Nanobody variants against a Bacillota TfoX N-terminal domain protein

The target is a TfoX N-terminal domain-containing protein from Bacillota, and the sequence used here may be just one domain of it. The binding site lies largely on beta strands that present aromatic and other nonpolar side chains, with charged residues and an exposed phenylalanine contributed by nearby helices and loops.

Target sequence: MAYEELCIVQEWLDGLKDLDVSVKKMFGCYCLYCDGQAVGWIHDSVLSLREVGLDYLPDDIKRPAFEDKIQELVIPLDYVNAEWLPKAVQDTANIRRKS

Starting nanobody (VHH) sequence: EVQLVESGGGLVQPGGSLRLSCAASGFTTSMSYSIHWVRRAPGKGEELVARISPRFGITYYADSVKGRFTISADISKNTAYLQMNSLRVEDTAVYYCARLEMDWSEDGDIVNSLHWGQGTLVTVSS

Co-folded model of the target and the binder:
Amino acid sequence: MAYEELCIVQEWLDGLKDLDVSVKKMFGCYCLYCDGQAVGWIHDSVLSLREVGLDYLPDDIKRPAFEDKIQELVIPLDYVNAEWLPKAVQDTANIRRKS
Amino acid sequence: EVQLVESGGGLVQPGGSLRLSCAASGFTTSMSYSIHWVRRAPGKGEELVARISPRFGITYYADSVKGRFTISADISKNTAYLQMNSLRVEDTAVYYCARLEMDWSEDGDIVNSLHWGQGTLVTVSS
């Protein structure tokens, strides 16, 4: 894995520094956990966050459909310092825990 | 029943070009996937050459190939390509295509599966 990948992962972790987050390296990506719950993965400069029905995200966040089902949100690194991002990660973890 | 089939390898002179293809079939489970070109030269370990996430168009290149190689994908043909220009003797290797699928389990954890082709030989020699 290239040094550039480690820097990108660290930028995401720095943006989430107030949360209890960790990553697990899986071939070609890093799986993101918050409070021990799998919430998404980091692949290149994108955070793919599990779709859990959050209604406060910017309108330009992509929600690609697969077989007529939305499974993830596509969050580009441009949003790493967005005020809503830590809330989205934490809310995703909280919803995952209850399900 | 999943398959990755590489093609396009061969013998080429230094400074020449080749285009590798990686055709995928039988994959039905995920929209989030990445295609990797990995090469192995004699006496060397594996080197990640290039990667693309076709749905998002995000690419990565090893420093050794930046500016010379271009990875691309045609989602409708389920095929990825590696355009190799300005080839050098040190690019001689077997080139493997690998496909990483990412998905969510029924339990809500992250799962992946990794699939490899059999490789295609690229020889760069005078």

Both chains are numbered sequentially, so nanobody positions follow no antibody numbering scheme. All structures and binding outcomes here are computed predictions, and none is a measurement.

In the starting design, binder CDR3 lies across the target's strands around W41 and reaches target F27 and R96. CDR1 meets target W41, E72 and the stretch from P64 to F66, while R51 in CDR2 forms salt bridges with target E5 and D44. Each trial changes the incumbent, meaning the best design so far, and is compared with it.

Trial 1 is W104D in CDR3, and relative to the incumbent, predicted binding deteriorates. The tryptophan rests against target A38, V39, G40, W41 and R50, whereas the aspartate variant cannot be placed reliably. A small, charged side chain probably cannot replace a broad ring on this mostly nonpolar surface.

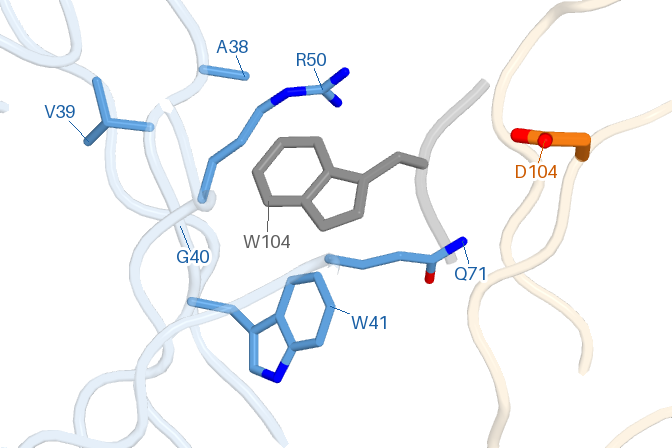
W104D laid onto the earlier design's pose, with the old side chain in gray, the new one in orange, and target residues including A38, W41 and R50 in blue. These views use one predicted model apiece and draw its polar contacts as dashes; the text counts only contacts that most of the models share.

In trial 2 the binder is changed by D109Y, and the predicted result is impaired binding. This CDR3 aspartate only grazes target Y33, A38 and R96, yet with tyrosine the model finds no dependable arrangement. Such light contacts explain little, though the ring may be too bulky here.

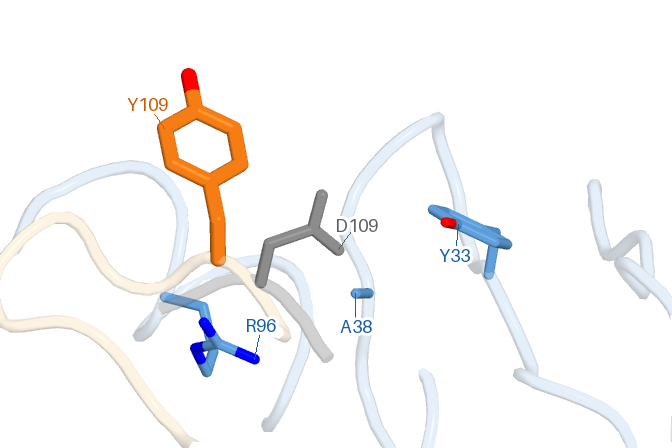
D109Y beside target Y33, A38 and R96.

In trial 3 the modelled interaction of the S34Y variant gains strength over the incumbent. The CDR1 serine has no consistent contact with the target. Tyrosine hydrogen-bonds to target W41 and H43 and also lies against H43, apparently spanning a gap that serine is too short to cross. S34Y is carried forward.

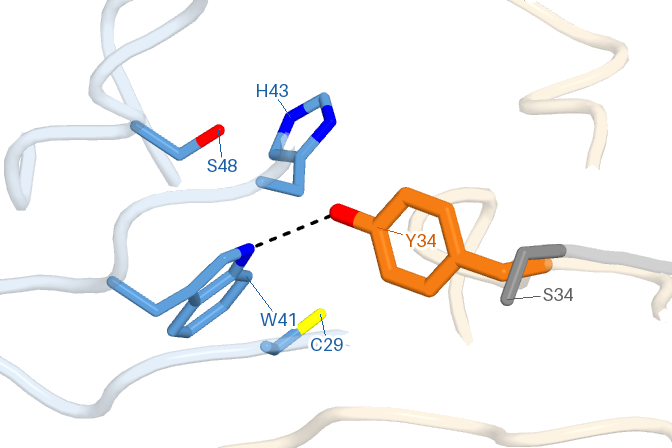
S34Y with target C29, W41, H43 and S48.

Trial 4 tests W104Y, and predicted binding falls below that of the incumbent. The tryptophan's packing along target A38 to W41 and against R50 gives way to an uncertain pose. Aromatic character alone seems insufficient, perhaps because tyrosine covers less of the strand than the fused rings of tryptophan.

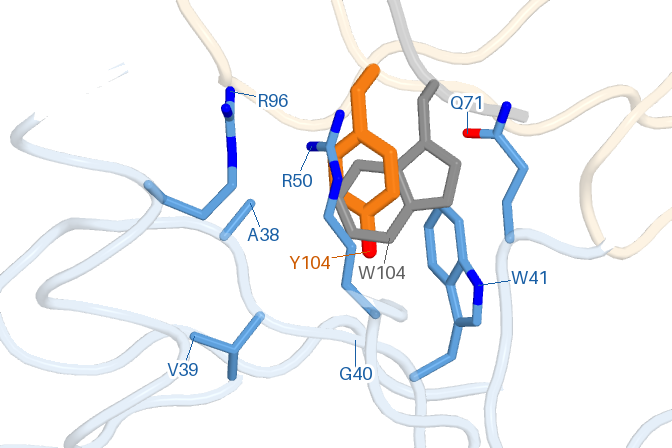
W104Y against target A38 to W41, R50, Q71 and R96.

Trial 5 changes the binder by D109S, and a large impairment of binding is predicted. In the incumbent, which now carries Y34, binder D109 hydrogen-bonds to target Y33. The serine variant has no well-defined placement. Since both a larger and a smaller hydroxyl-bearing residue fare worse, the carboxylate's charge or geometry is probably what matters.

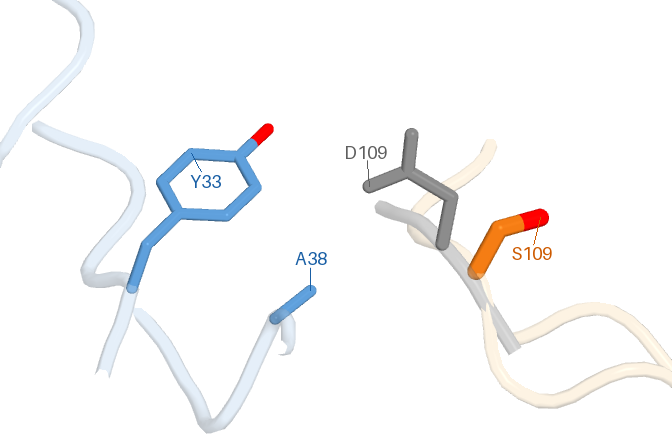
D109S near target Y33 and A38.

The I110F variant of trial 6 loses predicted binding strength against the incumbent. The CDR3 isoleucine nestles among target C31, A38, G40 and W41, and with phenylalanine the complex is no longer modelled with confidence. Both residues are hydrophobic, so the likely problem is shape, with a rigid ring fitting poorly where a compact, branched chain sits.

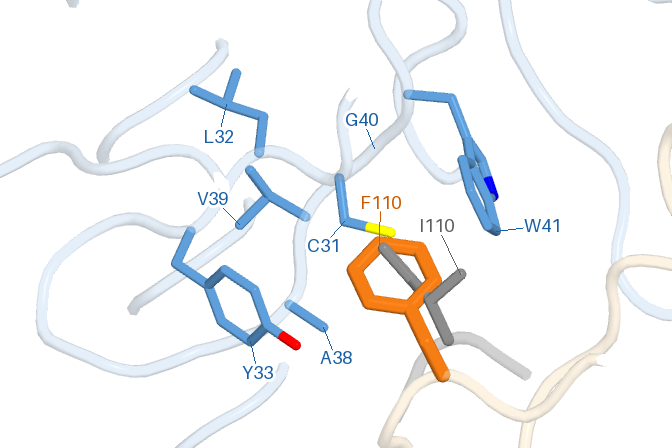
I110F among target residues including C31, A38, G40 and W41.

Trial 7 is G108I, and computed binding deteriorates sharply. The backbone of this CDR3 glycine hydrogen-bonds to target R96, while the isoleucine variant yields no trustworthy pose. Glycine allows backbone angles that a branched residue resists, and the loop may need them to present that bond.

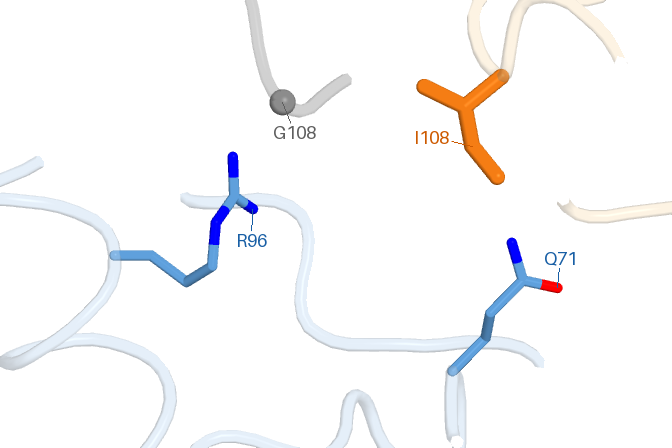
G108I laid onto the earlier design's pose, with target Q71 and R96.

In trial 8 the change is L114D, and weaker predicted binding follows. The CDR3 leucine leans on target F27, whereas aspartate keeps no lasting contact with the target. Binder W104 gains a hydrogen bond to target E72, but this apparently does not make up for the lost nonpolar contact with the ring.

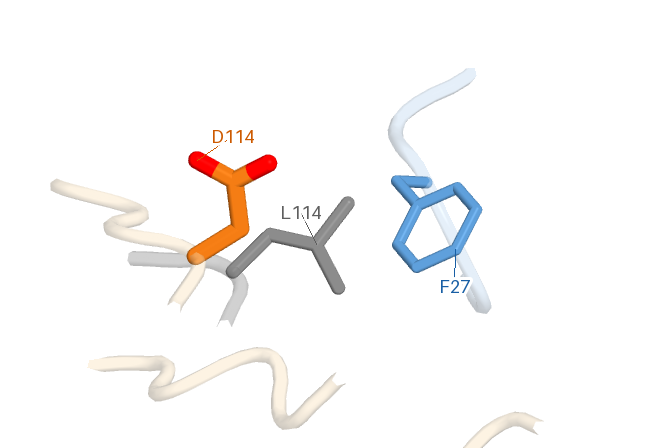
L114D next to target F27.

With W104L in trial 9, the modelled interaction is far weaker than the incumbent's. Leucine keeps the position hydrophobic, but no reliable arrangement replaces the tryptophan's contacts with target A38 to W41 and R50. Together with the aspartate and tyrosine results, this suggests that the surface suits the size and flat shape of the indole ring.

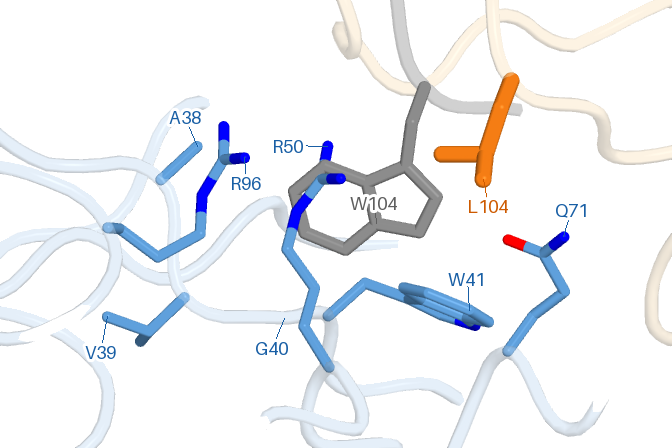
W104L with target residues including G40, W41 and R50.

Trial 10 tests S30L in CDR1, and predicted binding declines. The serine only brushes target F66, and the leucine variant's position on the target is uncertain. The contacts do not explain this loss.

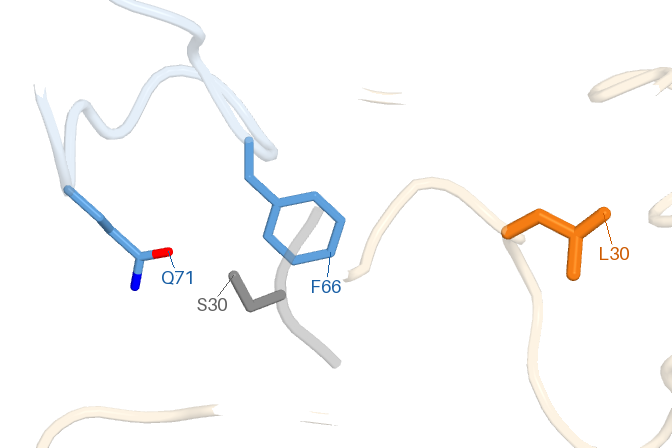
S30L laid onto the earlier design's pose, near target F66 and Q71.

Trial 11 changes the binder by L114W, and binding is expected to suffer. The leucine's contact with target F27 is exchanged for a poorly determined pose. Tryptophan could in principle stack on phenylalanine, but this result and L114D together suggest a preference for a nonpolar side chain of moderate size.

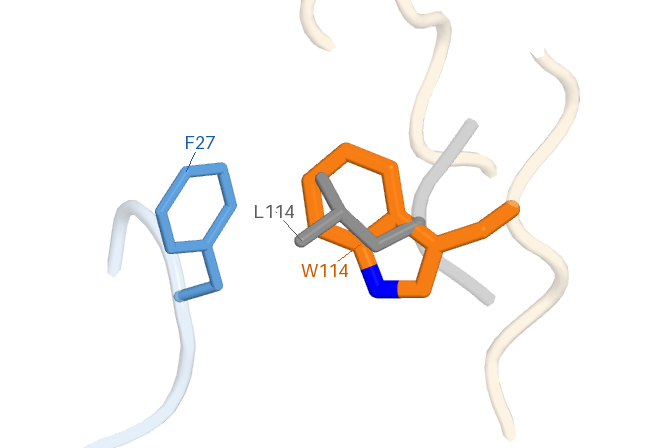
L114W beside target F27.

The trial 12 variant, carrying both D107G and L114K, loses predicted strength against the incumbent. Beforehand, D107 in CDR3 makes only glancing contact with target R96, and binder L114 rests on target F27. Afterward neither position can be placed with confidence. A charge beside F27 is a plausible cost, given L114D, but the effects of the two changes cannot be separated.

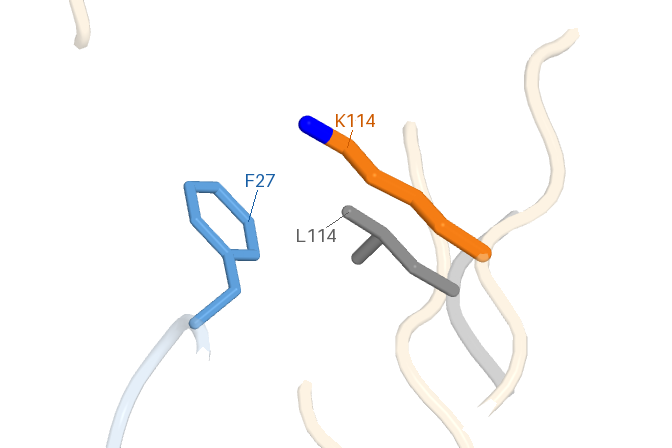
L114K with target F27.

Trial 13 is A98M, and predicted binding stays about the same. The alanine, at the base of CDR3, scarcely reaches target F27. The longer methionine finds no stable contact, and binder W116 loses its packing against F27 at little apparent cost. The change is not kept.

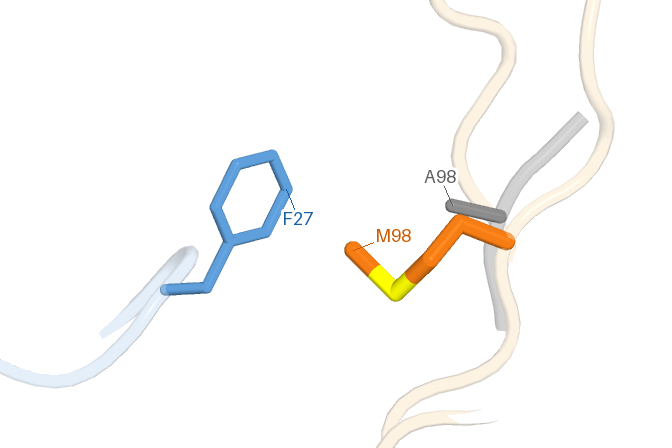
A98M near target F27.

In trial 14 the binder takes G108P, and severe impairment of binding is predicted. The incumbent's backbone hydrogen bond to target R96 gives way to an unresolved pose. Proline restricts the backbone even more than isoleucine does, and both results fit a loop that needs glycine's flexibility or its lack of a side chain.

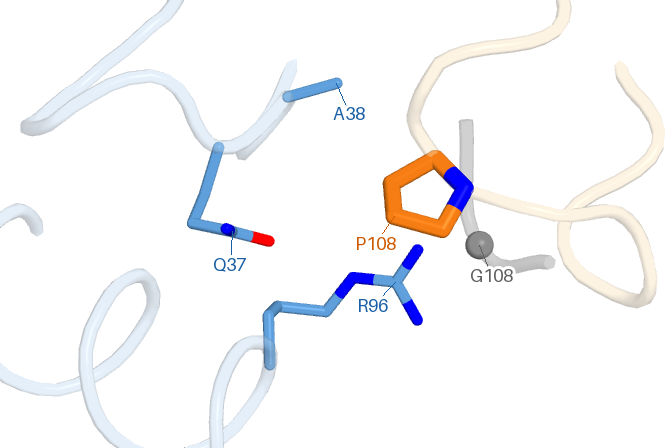
G108P with target Q37, A38 and R96.

In trial 15 the computed interaction of the T29P variant gains strength over the incumbent. Neither threonine nor proline at this CDR1 position holds a contact with the target. Elsewhere, binder W104 gains a hydrogen bond to target E72, although that bond also appears in the less favorable L114D variant. Proline may steady CDR1 in a useful shape, but the contacts do not establish the cause. T29P joins S34Y in the incumbent.

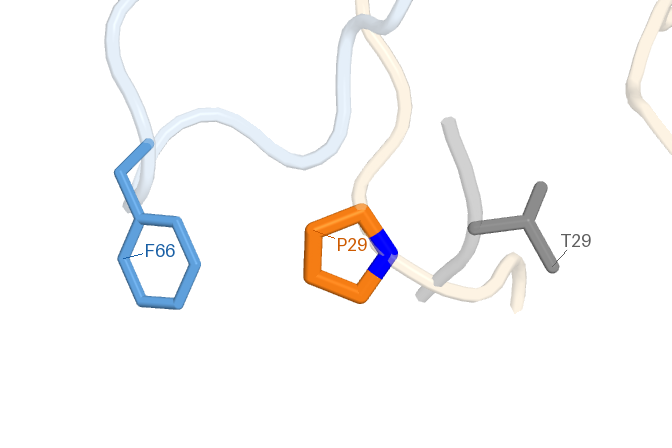
T29P with target F66.

Trial 16 combines F56T in CDR2 with N112A in CDR3, and predicted binding improves greatly. Binder F56 lies against target V46 and V74, and threonine keeps only the V74 contact. Binder N112 touches target M26, while alanine meets both M26 and F27. Binder R55 now forms a salt bridge with target E72, hydrogen-bonds to its backbone and rests on target V74, although binder I58 loses contact with target V46.

The smaller threonine may give R55 room to reach its acidic partner, and alanine may suit the nonpolar M26 and F27 better than a polar amide does. Neither change is tested alone, so the credit belongs to the pair, and both are carried forward.

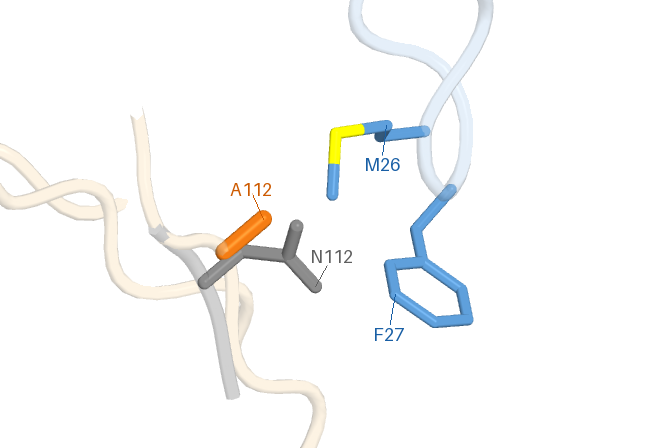
N112A beside target M26 and F27.

Trial 17 changes the binder by Y34Q, and a large loss of predicted binding follows. In the incumbent, the tyrosine hydrogen-bonds to target W41 and lies against H43. Glutamine bonds to target H43 and D44 instead, and the nanobody shifts. Binder R55 loses its salt bridge and backbone hydrogen bond with target E72, and binder R51 no longer packs against target D44. New contacts of binder S32, R55 and I58 with target W41, F66 and V46, respectively, do not appear to compensate. As with serine here, a polar group without the ring seems insufficient, and Y34 stays.

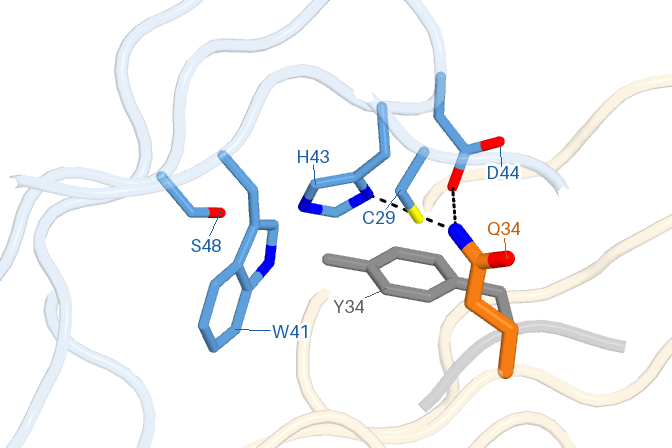
Y34Q with target C29, W41, H43, D44 and S48.

The best design overall carries T29P, S34Y, F56T and N112A. It is predicted to bind far better than the starting design, and its interface is modelled with confidence.

Final sequence: EVQLVESGGGLVQPGGSLRLSCAASGFTPSMSYYIHWVRRAPGKGEELVARISPRTGITYYADSVKGRFTISADISKNTAYLQMNSLRVEDTAVYYCARLEMDWSEDGDIVASLHWGQGTLVTVSS

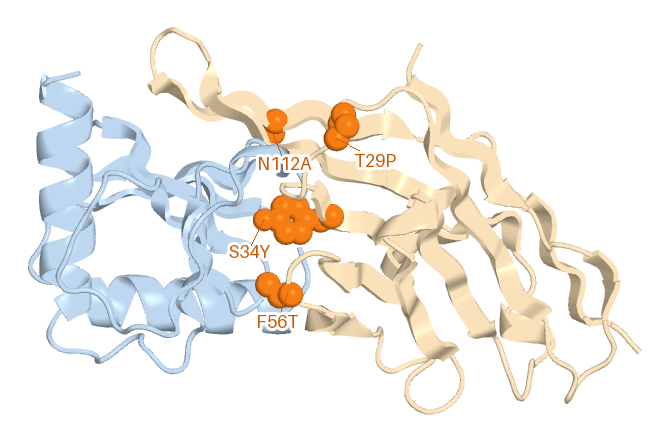
The whole final complex, with the target in pale blue, the binder in pale orange and the side chains that differ from the start as orange spheres.

Against this target, the predictions favor a CDR3 that fits the strand surface closely. That means tryptophan at binder position 104 over target A38 to W41, isoleucine at 110 beside target C31 and W41, glycine at 108 for the backbone bond to target R96, and aspartate at 109 for target Y33. Around target F27 they favor modest nonpolar side chains, supplied by binder L100, A112 and L114, of which L100 is untested.

In CDR1 the predictions favor tyrosine at 34, reaching target W41 and H43, and proline at 29, whose benefit seems indirect. Threonine at 56 is favored together with alanine at 112. Binder R51 pairs with target E5 and D44, and binder R55 with target E72, though neither arginine is varied. The changes to avoid, on these predictions, are smaller residues at 104, a backbone-restricting residue at 108, loss of the carboxylate at 109, bulky rings at 110 or 114, charge at 114, leucine at 30, and a polar residue without a ring at 34.